# A nanobody at the surface of ThiS

The starting design is a nanobody that lays its CDR3 loop across the strands of ThiS, a sulfur carrier protein from Pseudomonadota.

Target sequence: MRNTAETAAGHIRVNGEERPVDGPLTVADLVAALDMTQRRIAVEINGRIVARSGFAHSVIVPGDRVEIVVAVGGG

Starting design: EVQLQASGGGLVQAGGSLRLSCAASGSILRIHSMAWYRQSPGKERELVAKSDDEGNTYADSVKGRFTISNDAAKNTVDLQMNSLKPEDTAVYYCNALVDVPLDGEETLIRVWGQGTQVTVSS

Predicted complex (target, then binder):
Amino acid sequence: MRNTAETAAGHIRVNGEERPVDGPLTVADLVAALDMTQRRIAVEINGRIVARSGFAHSVIVPGDRVEIVVAVGGG
Amino acid sequence: EVQLQASGGGLVQAGGSLRLSCAASGSILRIHSMAWYRQSPGKERELVAKSDDEGNTYADSVKGRFTISNDAAKNTVDLQMNSLKPEDTAVYYCNALVDVPLDGEETLIRVWGQGTQVTVSS
């Protein structure tokens, strides 16, 4: 059985996919790394909503699950 | 608080039809999309149909058989499921992407409804 001590790993999960990280980062940092700063997005960390005003202050740590959903407009 | 209420599931014979309905309620400023997903035992949850500003999107496995429609006045989305097959058996979930007021800020969030079971017998 695989070890599930998530906080000890240098990875986060973003939309179900593992992503290596060098340590804690902000939601703003992740959004920028994913090239989504100009997009209308809904962000959840471990099931908790993060409003855009909180992106710069909300910290993601190794072991966190992050969900990012894009509101589409025009194609 | 935003809630999604799904209904219309049940047991039906292959070749039959069902209509699912999902109603969004609460402090909603705007609905960007409403969608239906499904999850069968042993499989991952998959998108079935979505309605948004770009139109309607369907999974390949349901095209021509399922129709999504929305009623913006009622904040509902329906899924008409025709020509049902045993492989359509799943728990169906509705989902919405909405703007809500949160601490004086318009915030985009995703909301899930509870599942409704659809069982297609042969």

All structures here are modeled, so every effect on binding is a prediction rather than a measurement. Numbering runs sequentially along each chain, without an antibody scheme.

In CDR3, Leu108 rests against the target's Arg40, Ile41, Ala42 and Ala71, while Leu97 covers target Val69 and Ala71. Binder Asp99 and Arg110 form salt bridges with target Arg40 and Glu44, respectively. Binder Ile109, Thr107 and Glu105 meet target Ile49, Ala51 and Ser53 in that order. His32 in CDR1 touches target Ala71, and Glu54 in CDR2 touches target Val72.

## CDR3 and the neighboring loops

In trial 1, the combination of E105T, I109A and R110E, compared with the starting design, is predicted to reduce affinity greatly. The variant has no reliable placement on ThiS. A plausible cause is that Glu110 puts a negative charge where arginine paired with target Glu44, but the other mutations may contribute. The starting design remains the running best.

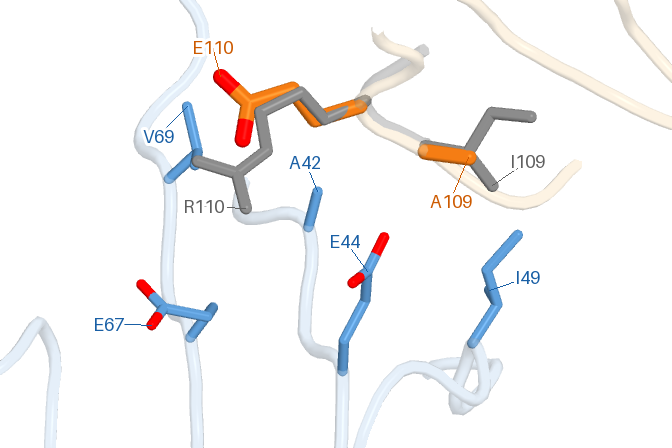
R110E and I109A near target Glu44, Ile49 and Val69, with old side chains in gray, new ones in orange and target residues in blue. Throughout, dashed lines are the polar contacts of just the one model drawn; the description keeps to bonds found in a majority of the models.

In the H32D and D52T variant of trial 2, the binder's predicted hold is stronger. Asp32 in CDR1 keeps histidine's contact with target Ala71 and adds a hydrogen bond to the backbone of Val72, a role that suits a carboxylate. In CDR2, Thr52 packs against that valine, which aspartate only grazed. Either change could be responsible, and both are carried forward.

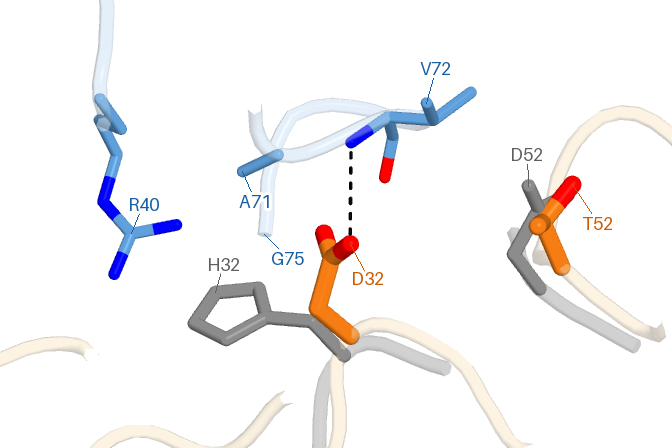
H32D and D52T with target Arg40, Ala71 and Val72.

Trial 3 concerns D32H with I109A: predicted binding worsens sharply, and the pair is dropped. No dependable complex emerges. Restoring histidine removes the aspartate that bonds to target Val72, while alanine shortens the side chain lying on target Ile49, and this trial cannot separate the two effects.

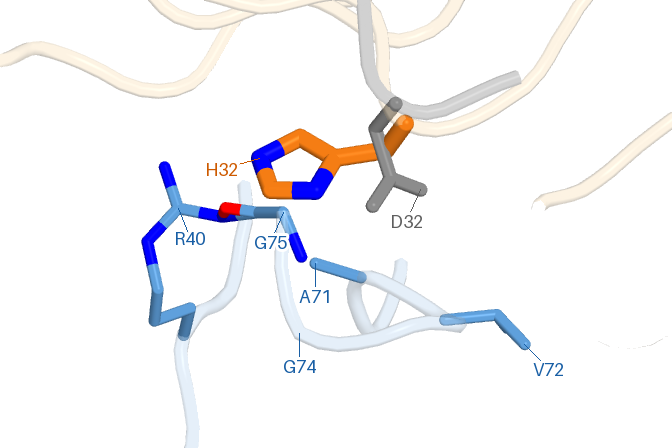
D32H laid onto the earlier design's pose, near target Arg40, Ala71 and Val72.

## Around the target's Ser53 and Val72

For the T107E variant of trial 4, computed binding stays about the same. Like threonine, the glutamate in CDR3 lies against target Ala51, and it adds a hydrogen bond to the backbone of target Arg52. Meanwhile, binder Glu105 loses its hydrogen bonds to target Ser53. Gain and loss may cancel, and Thr107 stays.

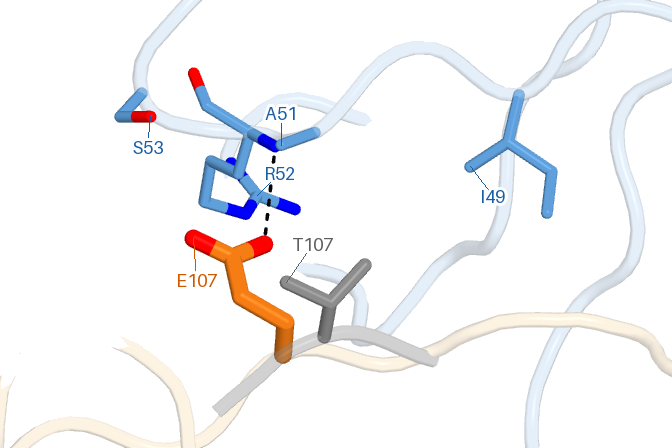
T107E beside target Ala51, Arg52 and Ser53.

Once D32H and E105S are in the sequence, in trial 5, expected affinity is far lower. The original side chains hydrogen-bond to separate parts of the target, Asp32 to Val72 and Glu105 to Ser53. The variant's position is too uncertain to show what replaces those bonds, and neither mutation is kept.

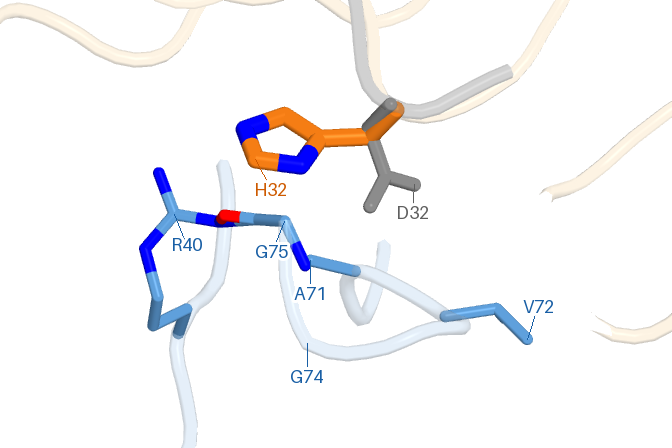
D32H overlaid on the earlier design's pose, with target Ala71, Val72 and Gly74.

Trial 6 models E54W with I109F and predicts severely impaired binding. In the running best, Glu54 in CDR2 touches target Gly73, and Ile109 in CDR3 touches target Ile49. Aromatic rings may be too bulky at one or both sites, although without a credible bound structure this is conjecture. Both are discarded.

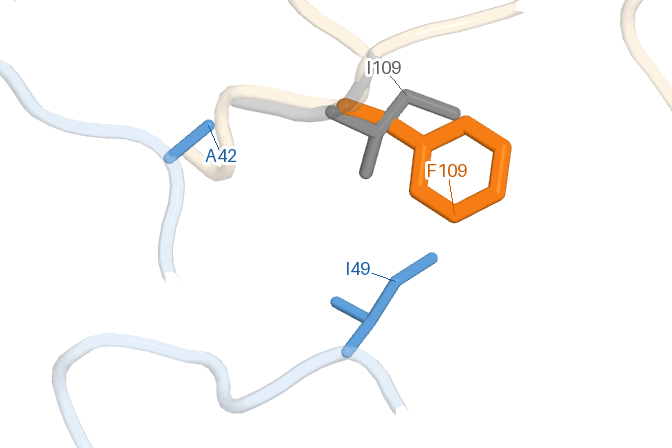
I109F laid onto the earlier design's pose, next to target Ala42 and Ile49.

In trial 7, D32H alone, compared with the running best, is predicted to reduce affinity greatly. The binder no longer settles into a clear position. This isolates the value of Asp32, which stays, and suggests that its bond to the backbone of target Val72 anchors CDR1. The starting design does dock with histidine, so the size of the penalty may depend on having Thr52 in the binder.

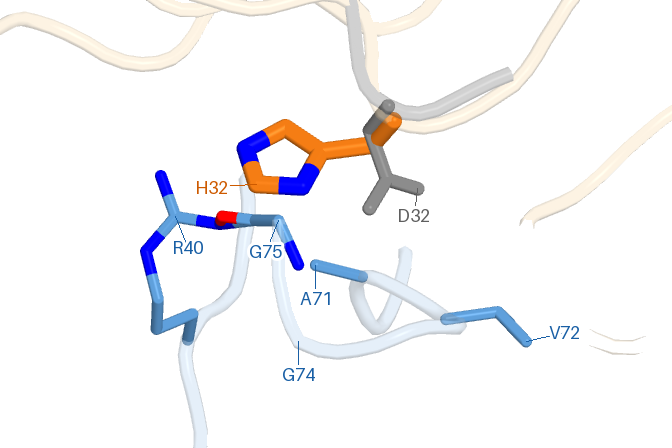
D32H superposed on the earlier design's pose, among target Arg40, Ala71 and Val72.

## The patches at target Arg40 and Ala51

In the R30K, E105S and I109A variant of trial 8, the modeled hold on the target is stronger. Arg30 in CDR1 sits close to the like charge of target Arg40, whereas Lys30 makes no lasting contact, which may ease repulsion. Binder Ser105 retains a hydrogen bond to the backbone of target Ser53, and Ala109 still reaches target Ile49. Elsewhere in CDR3, Leu102 and Asp103 now meet target Ala51, and the Asp103 backbone bonds to target Ser53.

Smaller side chains may let the loop lie closer, but no single mutation can take the credit. All three are carried forward. Notice that E105S and I109A also appear in earlier losing combinations: a poor result for a group says little about each member.

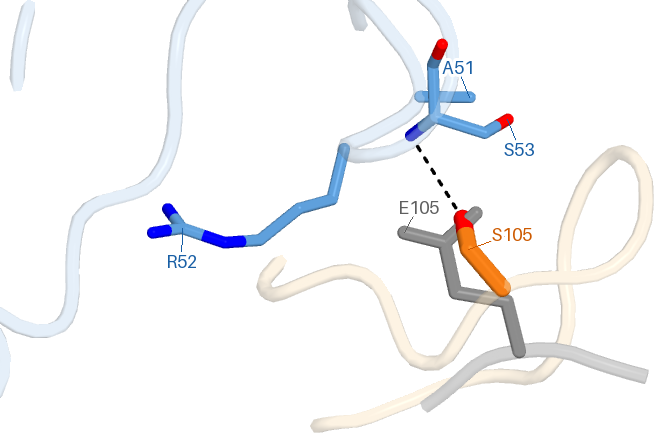
E105S alongside target Ala51, Arg52 and Ser53.

Trial 9 examines D32H in this new background: predicted binding worsens greatly, and no trustworthy arrangement remains. In the running best, Asp32 now forms a salt bridge with target Arg40 as well as contacting Ala71 and Val72. Histidine is larger and lacks the negative charge, which probably makes it a poor substitute. Asp32 is retained.

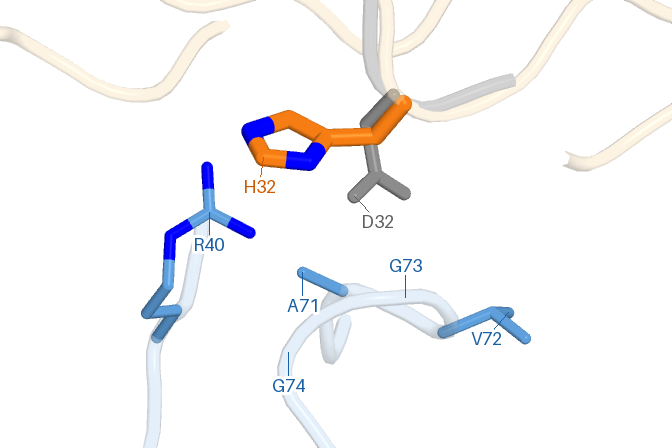
D32H placed on the earlier design's pose, with target Arg40, Ala71, Val72 and Gly73.

For the T52E and L108A variant of trial 10, computed binding deteriorates severely. Alanine lacks the reach with which Leu108 spans target Arg40, Ile41, Ala42 and Ala71, and glutamate brings a charge to where Thr52 meets the target's nonpolar Val72. Either could be costly, but the variant cannot be placed with confidence. The running best stands.

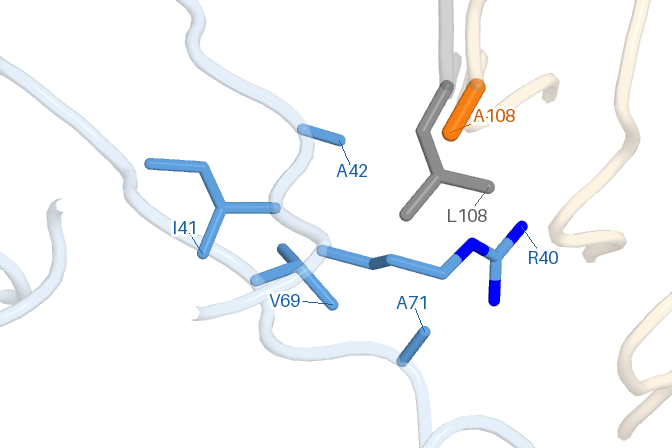
L108A laid onto the earlier design's pose, facing target Arg40, Ile41, Ala42 and Ala71.

Once L102F and S105Y are introduced in trial 11, predicted affinity is much lower. In CDR3, Leu102 lies on target Ala51, and Ser105 bonds to the backbone of target Ser53. Large rings might prevent this close approach, though no reliable structure is available to confirm it. Neither mutation is adopted.

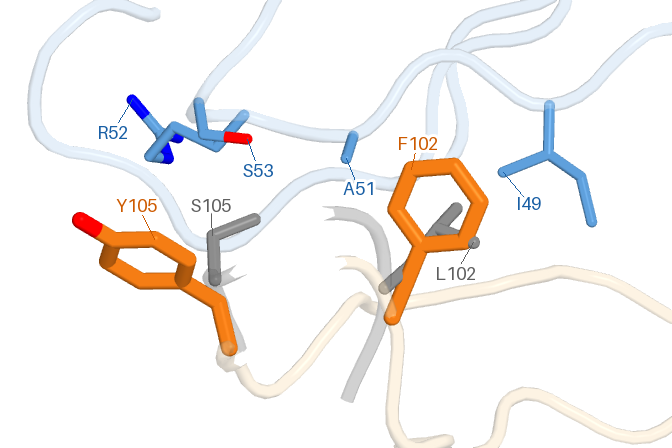
S105Y and L102F near target Ile49, Ala51 and Ser53.

## The base and outer turn of CDR3

Trial 12 models L97F and predicts impaired binding. Leucine touches target Val69 and Ala71, while phenylalanine keeps only Val69. Binder Asp32 also loses its contact with target Ala71 and its bond to the Val72 backbone. The ring seems to disturb the fit of neighboring CDR1, so even a swap between hydrophobic residues can cost a polar contact. Leu97 stays.

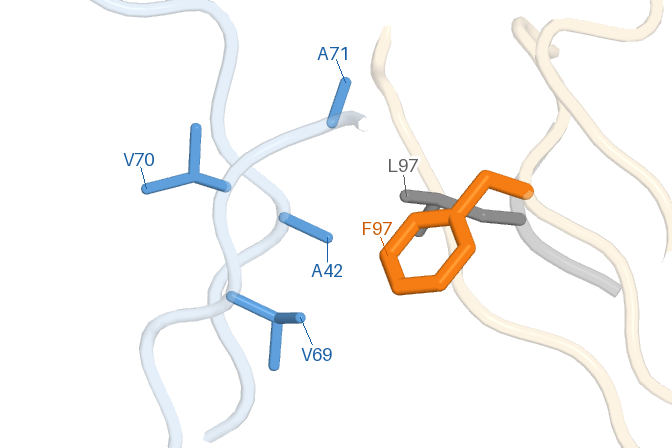
L97F with target Ala42, Val69 and Ala71.

In trial 13, P101E, compared with the running best, is predicted to enhance affinity. Neither proline nor glutamate at this CDR3 position makes a persistent target contact, so direct contacts do not explain the gain. Binder Ser105 does acquire a further hydrogen bond to target Ser53, perhaps because removing proline lets the backbone adjust. Glu101 is carried forward.

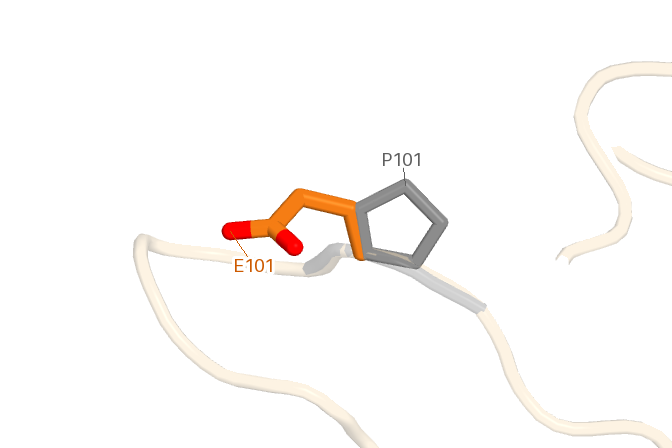
P101E, with no target residue near enough to be drawn.

## The strands bearing target Glu44 and Val69

In the T52S, D53W and R110Y variant of trial 14, the predicted hold is far weaker. Tyr110 still lies on target Val69 but cannot form arginine's salt bridge with Glu44. In CDR2, Ser52 only brushes target Val72, where threonine packed. Binder Asp32 also loses touch with target Ala71, and Leu97 with target Val69. Trp53, unlike the aspartate it replaces, bonds to the target's Val72 backbone and covers Gly73 and Gly74, but apparently this cannot offset the losses. None of the three is kept.

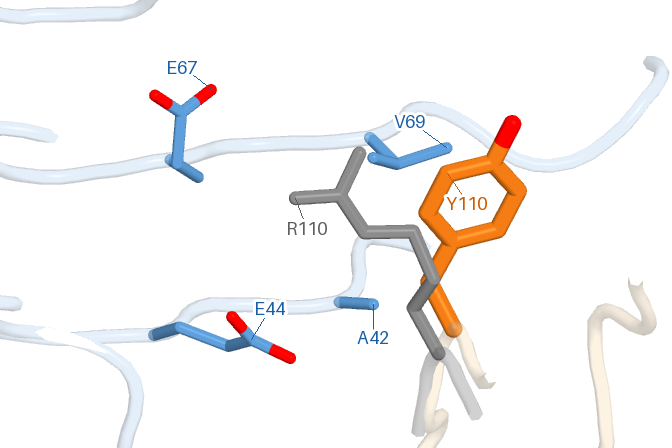
R110Y beside target Glu44, Glu67 and Val69.

Trial 15 concerns R110E alone: modeled binding worsens. Arginine pairs with target Glu44 and rests on Val69, whereas glutamate scarcely reaches either, and binder Thr52 slips off target Val72. Charge reversal next to an acidic target residue is the likely cause, consistent with trials 1 and 14, which also remove the positive charge. Arg110 remains.

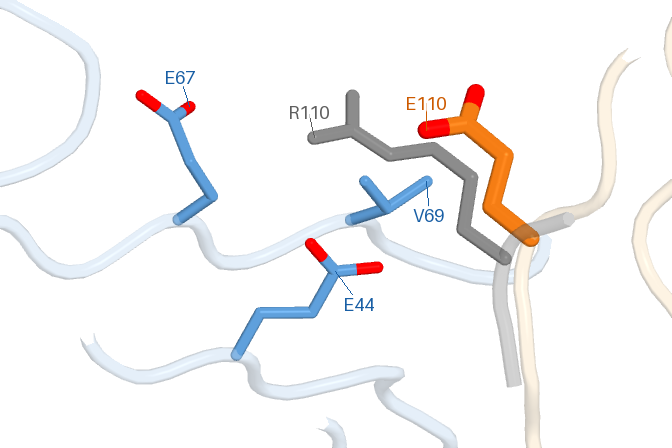
R110E with target Glu44, Glu67 and Val69.

For the E54D, L97Y and L108Y variant of trial 16, predicted binding deteriorates greatly. The shorter Asp54 loses glutamate's contact with target Val72. Tyr97 keeps target Val69 but trades Ala71 for Ala42, while Tyr108 meets the same residues as leucine. Binder Thr52 and Arg110 lose their packing against target Val72 and Val69, respectively. The rings may wedge the surfaces apart, although the effects are not separable, and the variant is set aside.

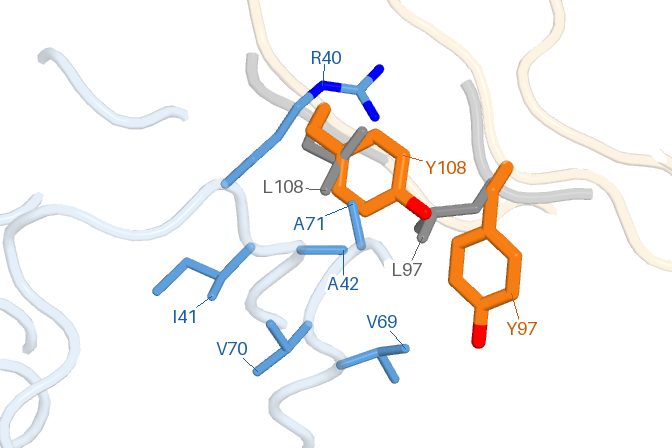
L108Y and L97Y among target Arg40, Ala42, Val69 and Ala71.

## The interface as a whole

The best design overall comes from trial 13 and carries R30K, H32D, D52T, P101E, E105S and I109A. It is predicted to bind far better than the starting design, with a confidently modeled interface.

Final design: EVQLQASGGGLVQAGGSLRLSCAASGSILKIDSMAWYRQSPGKERELVAKSTDEGNTYADSVKGRFTISNDAAKNTVDLQMNSLKPEDTAVYYCNALVDVELDGSETLARVWGQGTQVTVSS

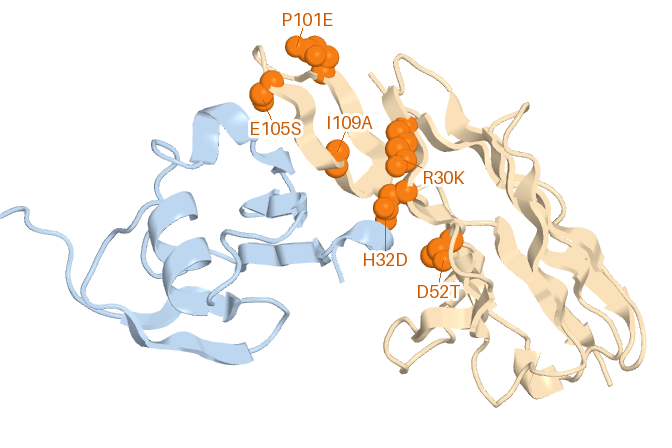
The whole final complex, with the target in pale blue, the binder in pale orange and side chains that differ from the start as orange spheres.

The predictions favor a binder with aliphatic side chains on the target's nonpolar surface and matching charges around them. Leu97 and Leu108 cover the target's Ala42, Val69 and Ala71 patch. Asp32 bonds to the backbone of target Val72 and joins Asp99 in pairing with target Arg40, while Arg110 pairs with target Glu44. Among these, single mutations directly support Asp32, Leu97 and Arg110.

Toward the edges, the favored design has Thr52 and Glu54 against target Val72, a small polar Ser105 at target Ser53, and a compact Ala109 at target Ile49, although the evidence for these comes from combined mutations. Binder position 107 accepts threonine or glutamate, and position 101 does better with glutamate than with proline.

The predictions argue against histidine in place of Asp32, loss of the positive charge at binder position 110, and an aromatic ring at position 97. Added bulk elsewhere also deserves caution, since every variant that introduces phenylalanine, tyrosine or tryptophan is predicted to bind more weakly.